Q: The target is bacterial ribose-5-phosphate isomerase B.

Target sequence: MKIAIGNDHAGTDYKLAIVGLLKSMSIEITNYGTDTIDSVDYADFVHPVATDVHNDDVDFGIIICGSGNGASMTANKHQKVRCALCWTKEIVQLSREHNDANILSIPARFVSLPQALEMVKTFLDTPFEGGRHERRIEKIPCS

Starting minibinder: GKYKYTEESLDELGEKLSDEDKTVEELLEEVVEFFDISEEEVLEILEKIFDKFGIDEEDEGFDKEMFVAFLFLVMYRLAKENQ

Predicted complex (target, then binder):
């Protein structure tokens, strides 16, 4: 399993802890940064993650920003991306089961770090259900 | 100049911390040996992180994988402070 990960300055500590979690699960990681707390523009770190997911170069993406809205909007400009902004384990589970989400967006200012770690585990452990949901998700991309 | 700890050397420590067969004590020893600090210092940094993020390590949701995640925060904090 390969994962691309990226963040703005609000998500740096969250991203570093998530990297530790993923390494403990023997997951190959591409870390696009940022790795400091210096202010950055979220799109510069989200587009590389979304590009890797769009191109099938990784299995999933994880993006961490303050509210997660701008990051999620940025990721979802990529046609094959299904980015889910999630703030509870249950939303994460449904984003996988029903929506085949391939990027998890974590709003660092609105979830605790332990909750974010649990959300990542749930995201990676939850399979897509397929069936009626497959027809529905096929309508998401613009032509 | 460049720092005492490189991205490559920290990646090597990270691989040791990712060993599923290591106990919590063995994981702490890897950090102690790499940074040449006491176990007490590592635990003090962990306690500050746990307080900052409201973590209860006795919670059923707190497992070894989460412990490793927080050790990665300790590792990067120590690497920055010992530049």
């Amino acid at each position: 399993m390969k994962i691309a990960i990226g963040n703005d300055h609000a998500g740096t500590d969250y991203k570093l802890a998530i990297v530790g979690l993923l390494k403990s699960m023997s997951i190959e990681i591409t870390n696009y940064g940022t790795d400091t707390i210096d202010s950055v523009d979220y799109a510069d770190f989200v587009h590389p993650v979304a590009t890797d997911v769009h191109n099938d170069d990784v299995d999933f993406g994880i993006i961490i920003c303050g509210s997660g809205n701008g990051a999620s909007m940025t990721a979802n400009k990529h046609q094959k991306v299904r980015c889910a902004l999630c703030w509870t384990k249950e939303i994460v589970q449904l984003s996988r089961e029903h929506n085949d989400a391939n990027i998890l967006s974590i709003p660092a200012r609105f979830v605790s770090l332990p909750q974010a770690l649990e959300m990542v585990k749930t995201f990676l452990d939850t399979p897509f259900e397929g069936g009626r949901h497959e027809r529905r998700i096929e309508k998401i991309p613009c032509s | 100049g460049k720092y005492k700890y490189t991205e490559e050397s920290l990646d090597e420590l990270g691989e040791k911390l990712s060993d599923e067969d290591k106990t919590v004590e063995e994981l702490l020893e890897e950090v102690v040996e790499f940074f040449d600090i006491s176990e007490e210092e590592v635990l003090e940094i962990l306690e500050k992180i746990f307080d900052k993020f409201g973590i209860d390590e006795e919670d059923e949701g707190f497992d070894k994988e989460m412990f490793v995640a927080f050790l990665f925060l300790v590792m990067y904090r120590l690497a920055k402070e010992n530049q």

A: All structures and binding outcomes here are computed, and none has been measured in an experiment.

Q: What does S18L/F70I/F72R/L73R do to the binder?

A: Predicted binding is greatly reduced, and the starting design remains the incumbent. Originally, binder S18 hydrogen-bonds to the backbone of target K23, while F70 rests on target L113 and L117, F72 on G20 and K23, and L73 on D13 and L16. The mutant has no reliable docked position. Arginines may suit this partly nonpolar surface poorly, but no single mutation can be blamed.

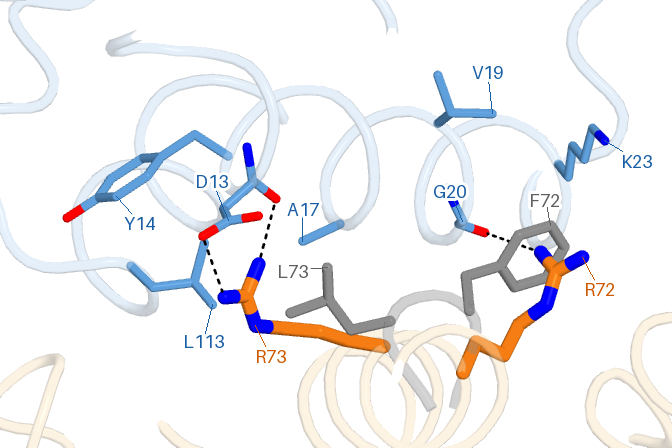
Binder F72R and L73R near target D13, G20 and K23, with old side chains gray, new ones orange and target residues blue. Only one of the repeated predictions is pictured each time, with dashes for its possible hydrogen bonds; the discussion ignores those that don't recur across predictions.

Q: And A69T?

A: It is predicted to be deleterious and is dropped. Binder A69, in helix 4, nestles against target A17, L21 and L117. With threonine, the binder's placement becomes uncertain. The site probably has little room for a branched, polar side chain.

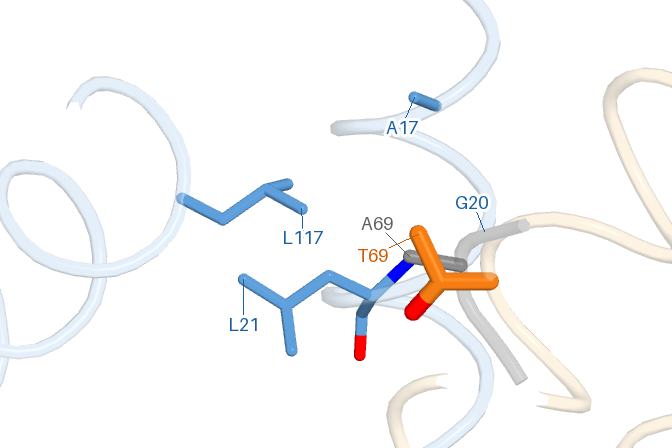
Binder A69T with target A17, G20, L21 and L117.

Q: What about F70Y?

A: Predicted binding is greatly improved, and this becomes the incumbent. The tyrosine lies against target L113 and L117, just as the phenylalanine does. It keeps an aromatic face for those leucines and adds a hydroxyl, but the contacts do not explain so large a gain.

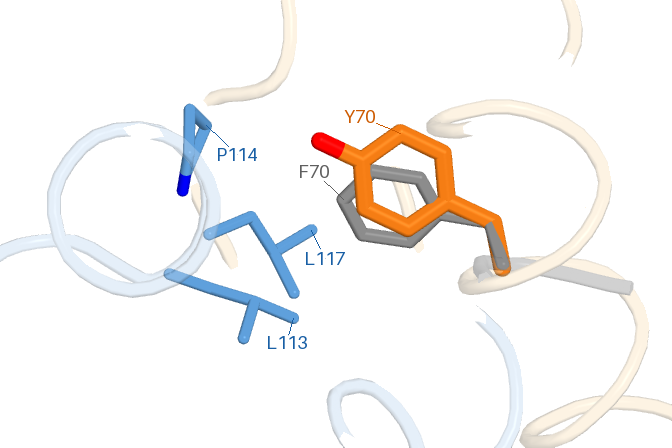
Binder F70Y with target L113, P114 and L117.

Q: How does S18Q/F72N fare?

A: The pair is predicted to be strongly deleterious and is discarded. Binder Q18 touches target K23 as the serine does. In the incumbent, F72 spans target V19, G20 and K23; asparagine holds only G20 of these, though it hydrogen-bonds to the backbone of L16. Binder L73 also loses target A17. The new bond may be poor compensation for the ring, although Q18 could contribute.

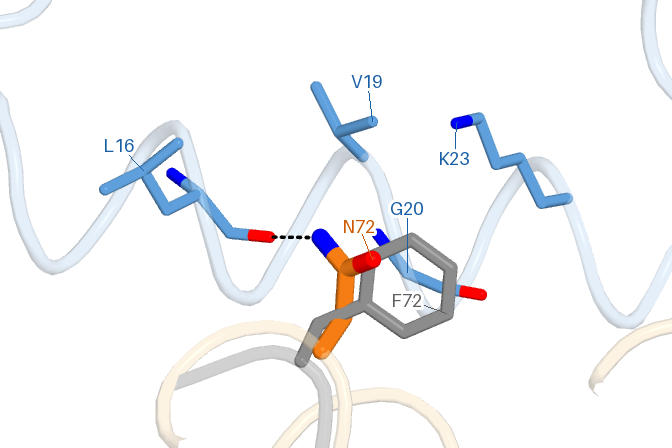
Binder F72N with target L16, V19, G20 and K23.

Q: What happens with D63S/E65K/Y70H/Y76G?

A: Predicted binding is sharply reduced, so the incumbent stays. These mutations remove the acids at binder 63 and 65 that pair with target K121, replace the tyrosine on target L113 and L117, and strip away the ring covering target L16. No dependable complex emerges, and the individual costs cannot be separated.

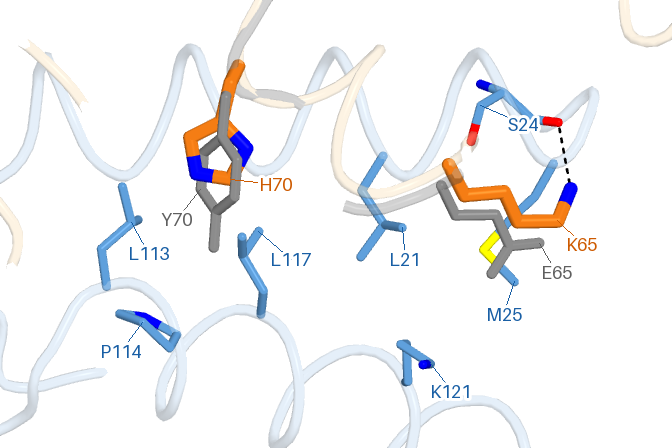
Binder E65K and Y70H near target L113, L117 and K121.

Q: And S18Y/F72M?

A: This is predicted to be strongly deleterious and is not kept. Binder position 18, in helix 1, shifts its contact from target K23 to S24. M72 retains target G20 and K23 but misses V19, and binder L73 comes off target A17. A new salt bridge from binder D11 to target K23 apparently cannot offset the changes.

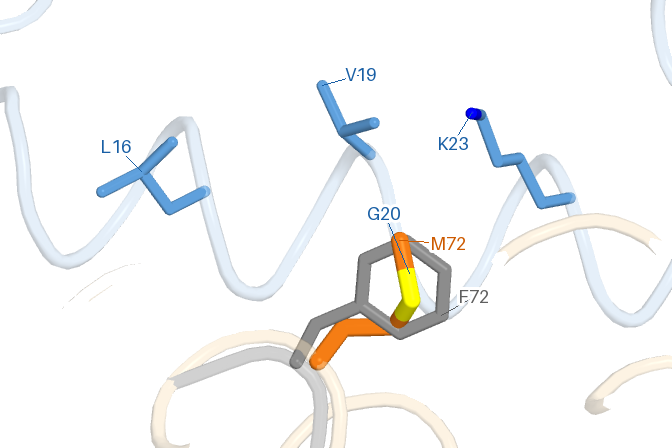
Binder F72M with target L16, V19, G20 and K23.

Q: What does V68N do?

A: Predicted binding is reduced, leaving the incumbent in place. Binder V68 sits against target S24, whereas asparagine only grazes G20 and S24. Binder S18 also loses its contact with target K23. Valine's compact shape may fit this edge of the interface better.

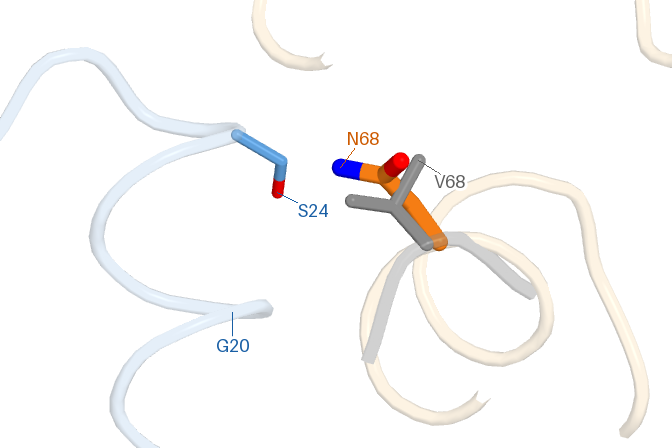
Binder V68N with target G20 and S24.

Q: What about F72M alone?

A: It is predicted to be deleterious and is set aside. Again, target V19 is uncovered and binder L73 loses target A17. Glycine has no side chain, so target G20 leaves a flat patch that a ring probably covers better than a flexible methionine. The drop is smaller than with S18Y/F72M, suggesting that Y18 carries its own cost there.

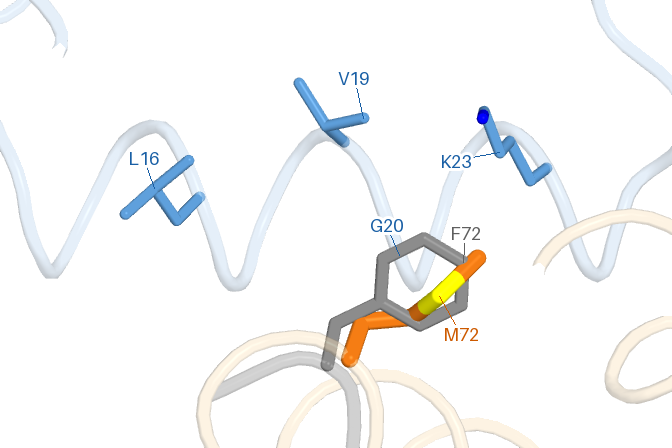
Binder F72M, made alone, with target L16, V19, G20 and K23.

Q: How does V68E/L73Y turn out?

A: Predicted binding is much reduced, and neither mutation is kept. Binder E68 still touches target S24. Y73 keeps the leucine's contacts with target D13 and L16 and adds a hydrogen bond to D13, but gives up A17. Binder A69 also loses target A17 and L117. The larger ring may prop the helices apart, though the glutamate's share is unknown.

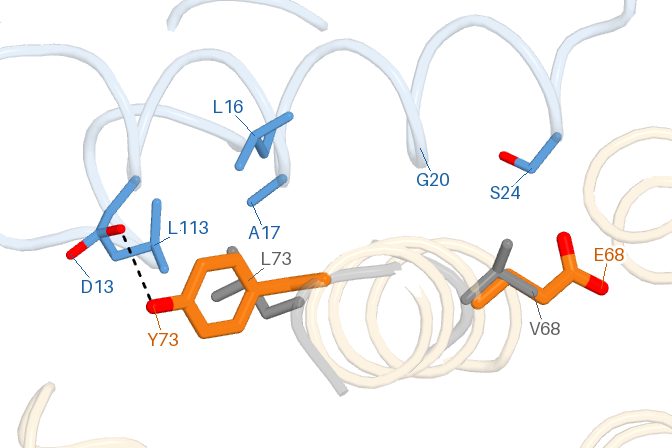
Binder L73Y and V68E near target D13, L16, A17 and S24.

Q: And S18P/E65I?

A: Together they are predicted to be strongly deleterious, so the incumbent stands. Binder S18 contacts target K23 and E65 pairs with target K121; after mutation, the model finds no convincing arrangement of the partners. Proline can disrupt a helix and isoleucine cannot form a salt bridge, so either could matter.

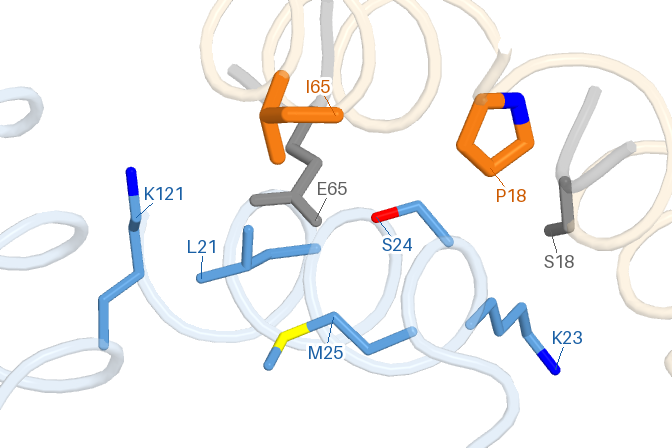
Binder E65I and S18P near target L21, K23, S24 and K121.

Q: What comes of F72Y?

A: Predicted binding is essentially unchanged, and the incumbent keeps F72. Tyrosine covers the same target residues, V19, G20 and K23. Elsewhere, binder S18 trades packing on target K23 for a hydrogen bond to its backbone, and binder M66 reaches target E118. This supports the inference that the ring is what counts at 72.

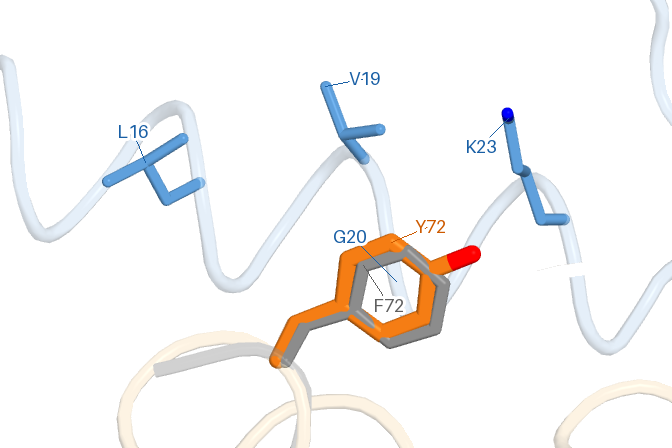
Binder F72Y with target L16, V19, G20 and K23.

Q: What about L78I/K80R?

A: The pair is predicted to be beneficial and joins F70Y in the incumbent. Neither leucine nor isoleucine at binder 78 makes lasting contact with the target. K80 only brushes target I37, while R80 forms a salt bridge with target D13. Arginine's broad charged group suits a carboxylate and plausibly helps, but an indirect effect of I78 cannot be excluded.

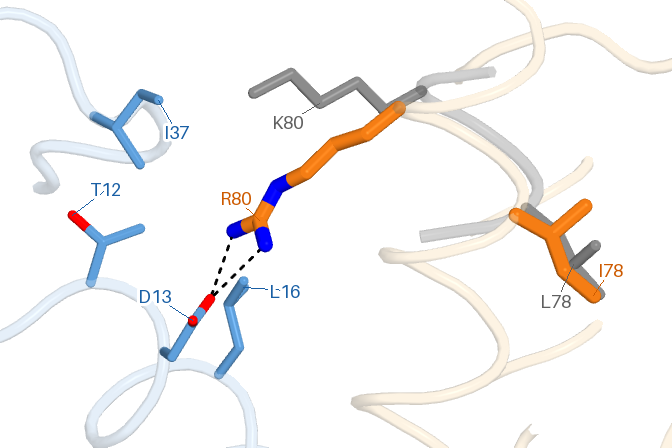
Binder K80R and L78I with target T12, D13, L16 and I37.

Q: What does E65K do alone?

A: It is predicted to be neutral and is not adopted at this step. Binder position 65 gives up its salt bridge with target K121, and the lysine lies against target S24 and M25 instead. That bridge therefore seems dispensable, at least with this replacement.

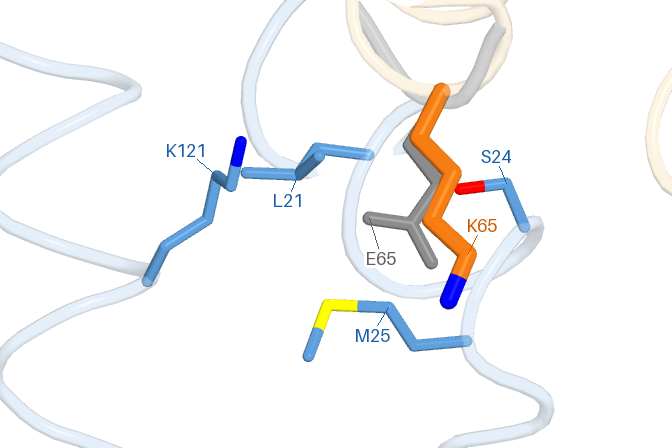
Binder E65K with target L21, S24, M25 and K121.

Q: And E65I alone?

A: Predicted binding is greatly reduced, so E65 stays. Isoleucine exchanges the bridge to target K121 for contact with target L21. Other contacts shift too: binder S18 moves from target K23 to S24, D11 replaces E15 as the binder's partner for K23, and binder E20 loses a hydrogen bond to target S26. Since lysine is tolerated, the lost bridge is an insufficient explanation. The position may prefer a long, flexible, polar side chain to a branched hydrophobic one.

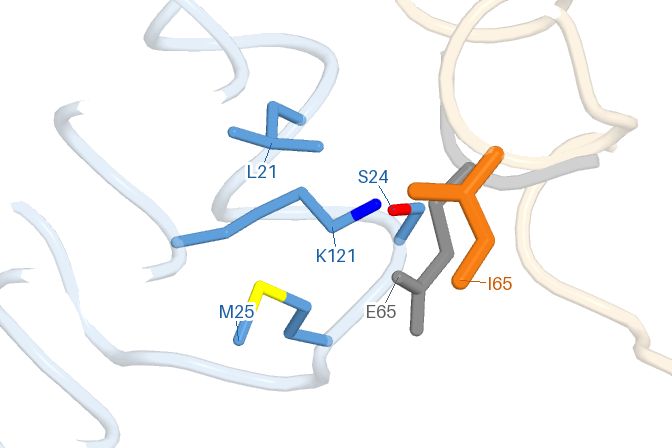
Binder E65I with target L21, S24, M25 and K121.

Q: How does S18A/F53Y/E65K/L73I fare?

A: Predicted binding is improved, and all four mutations enter the incumbent. Binder Y53, in helix 3, keeps the phenylalanine's contacts with target D13, Y14 and L113 and adds a hydrogen bond to D13. A18 still touches target K23, and I73 still meets target D13 and A17. K65 forgoes the K121 bridge and only skims target L21, S24 and M25.

The gain comes despite lost contacts from binder E20 to target S26, V68 to S24 and R80 to D13, and despite binder E7 approaching the like-charged target D35. Y53's hydrogen bond is a plausible contributor, but the credit belongs to the set.

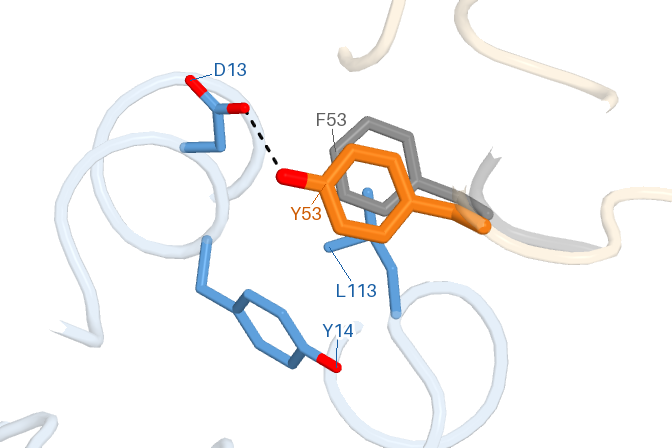
Binder F53Y with target D13, Y14 and L113.

Q: What about L28I/I55V?

A: This is predicted to be neutral, and the incumbent is retained. Binder position 28, in helix 2, has no persistent target contact either way. Loop residue I55 rests on target P114, which the shorter valine scarcely reaches. Close packing there may matter little.

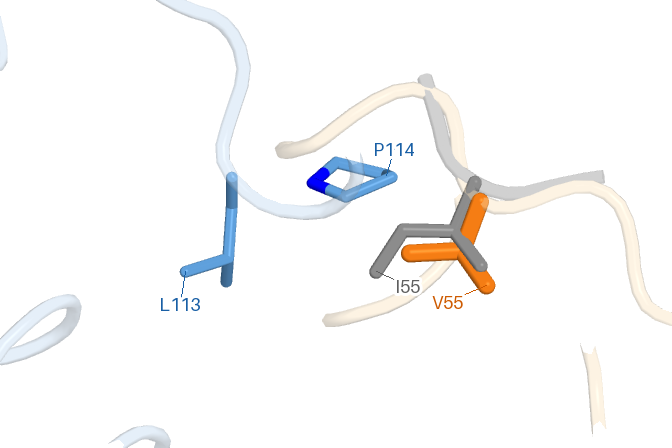
Binder I55V with target L113 and P114.

Q: And D11E/K48E?

A: Predicted binding is about the same, so neither is carried forward. These binder positions, in helices 1 and 3, make no sustained target contact before or after, which may be why even a charge reversal is tolerated.

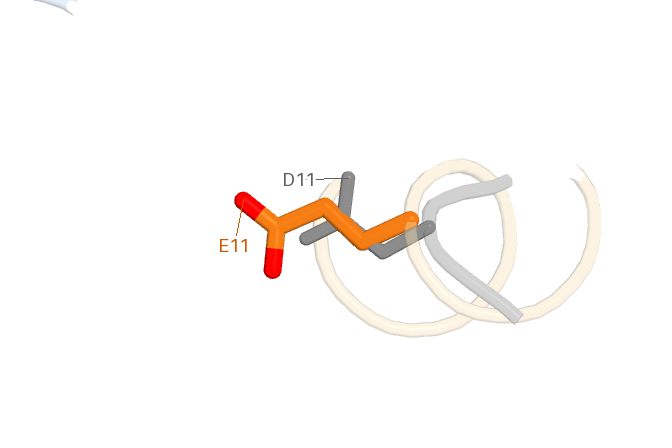
Binder D11E, with no target residue close enough to be drawn.

Q: Which design is best overall?

A: The one carrying S18A/F53Y/E65K/F70Y/L73I/L78I/K80R. Its predicted binding is greatly improved over the start, and its interface is modelled with confidence.

Final sequence: GKYKYTEESLDELGEKLADEDKTVEELLEEVVEFFDISEEEVLEILEKIFDKYGIDEEDEGFDKKMFVAYLFIVMYRIARENQ

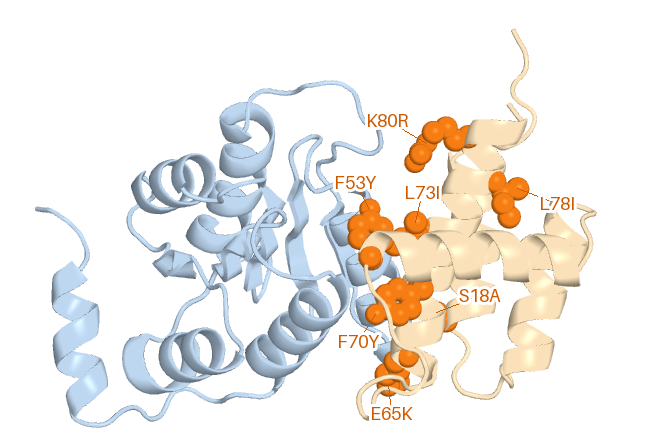
The final complex, with the target pale blue, the binder pale orange and side chains that differ from the start as orange spheres.

Q: What does this target want from a binder?

A: The predictions favor a closely fitted, largely nonpolar face on binder helix 4. That means a small A69 against target A17, L21 and L117, tyrosine at 70 on L113 and L117, and phenylalanine or tyrosine at 72 across V19, G20 and K23. Binder 73 is aliphatic in the favored designs, meeting target D13 and A17. Binder M66 covers target P114 and L117, and Y76 covers L16, though neither is tested alone.

Polar partners surround this core. In the final model, target D13 forms salt bridges with binder K52 and R77 and a hydrogen bond with Y53, while target K23 pairs with binder E15 and K121 with D63. Binder 18 is small in the favored designs, and 65 accepts glutamate or lysine.

The predictions disfavor threonine at binder 69, methionine at 72, asparagine at 68 and isoleucine at 65. Bulky residues at 18 and arginine or tyrosine at 73 are also suspect, though seen only in combinations. New hydrogen bonds appear most promising when the surrounding packing is preserved.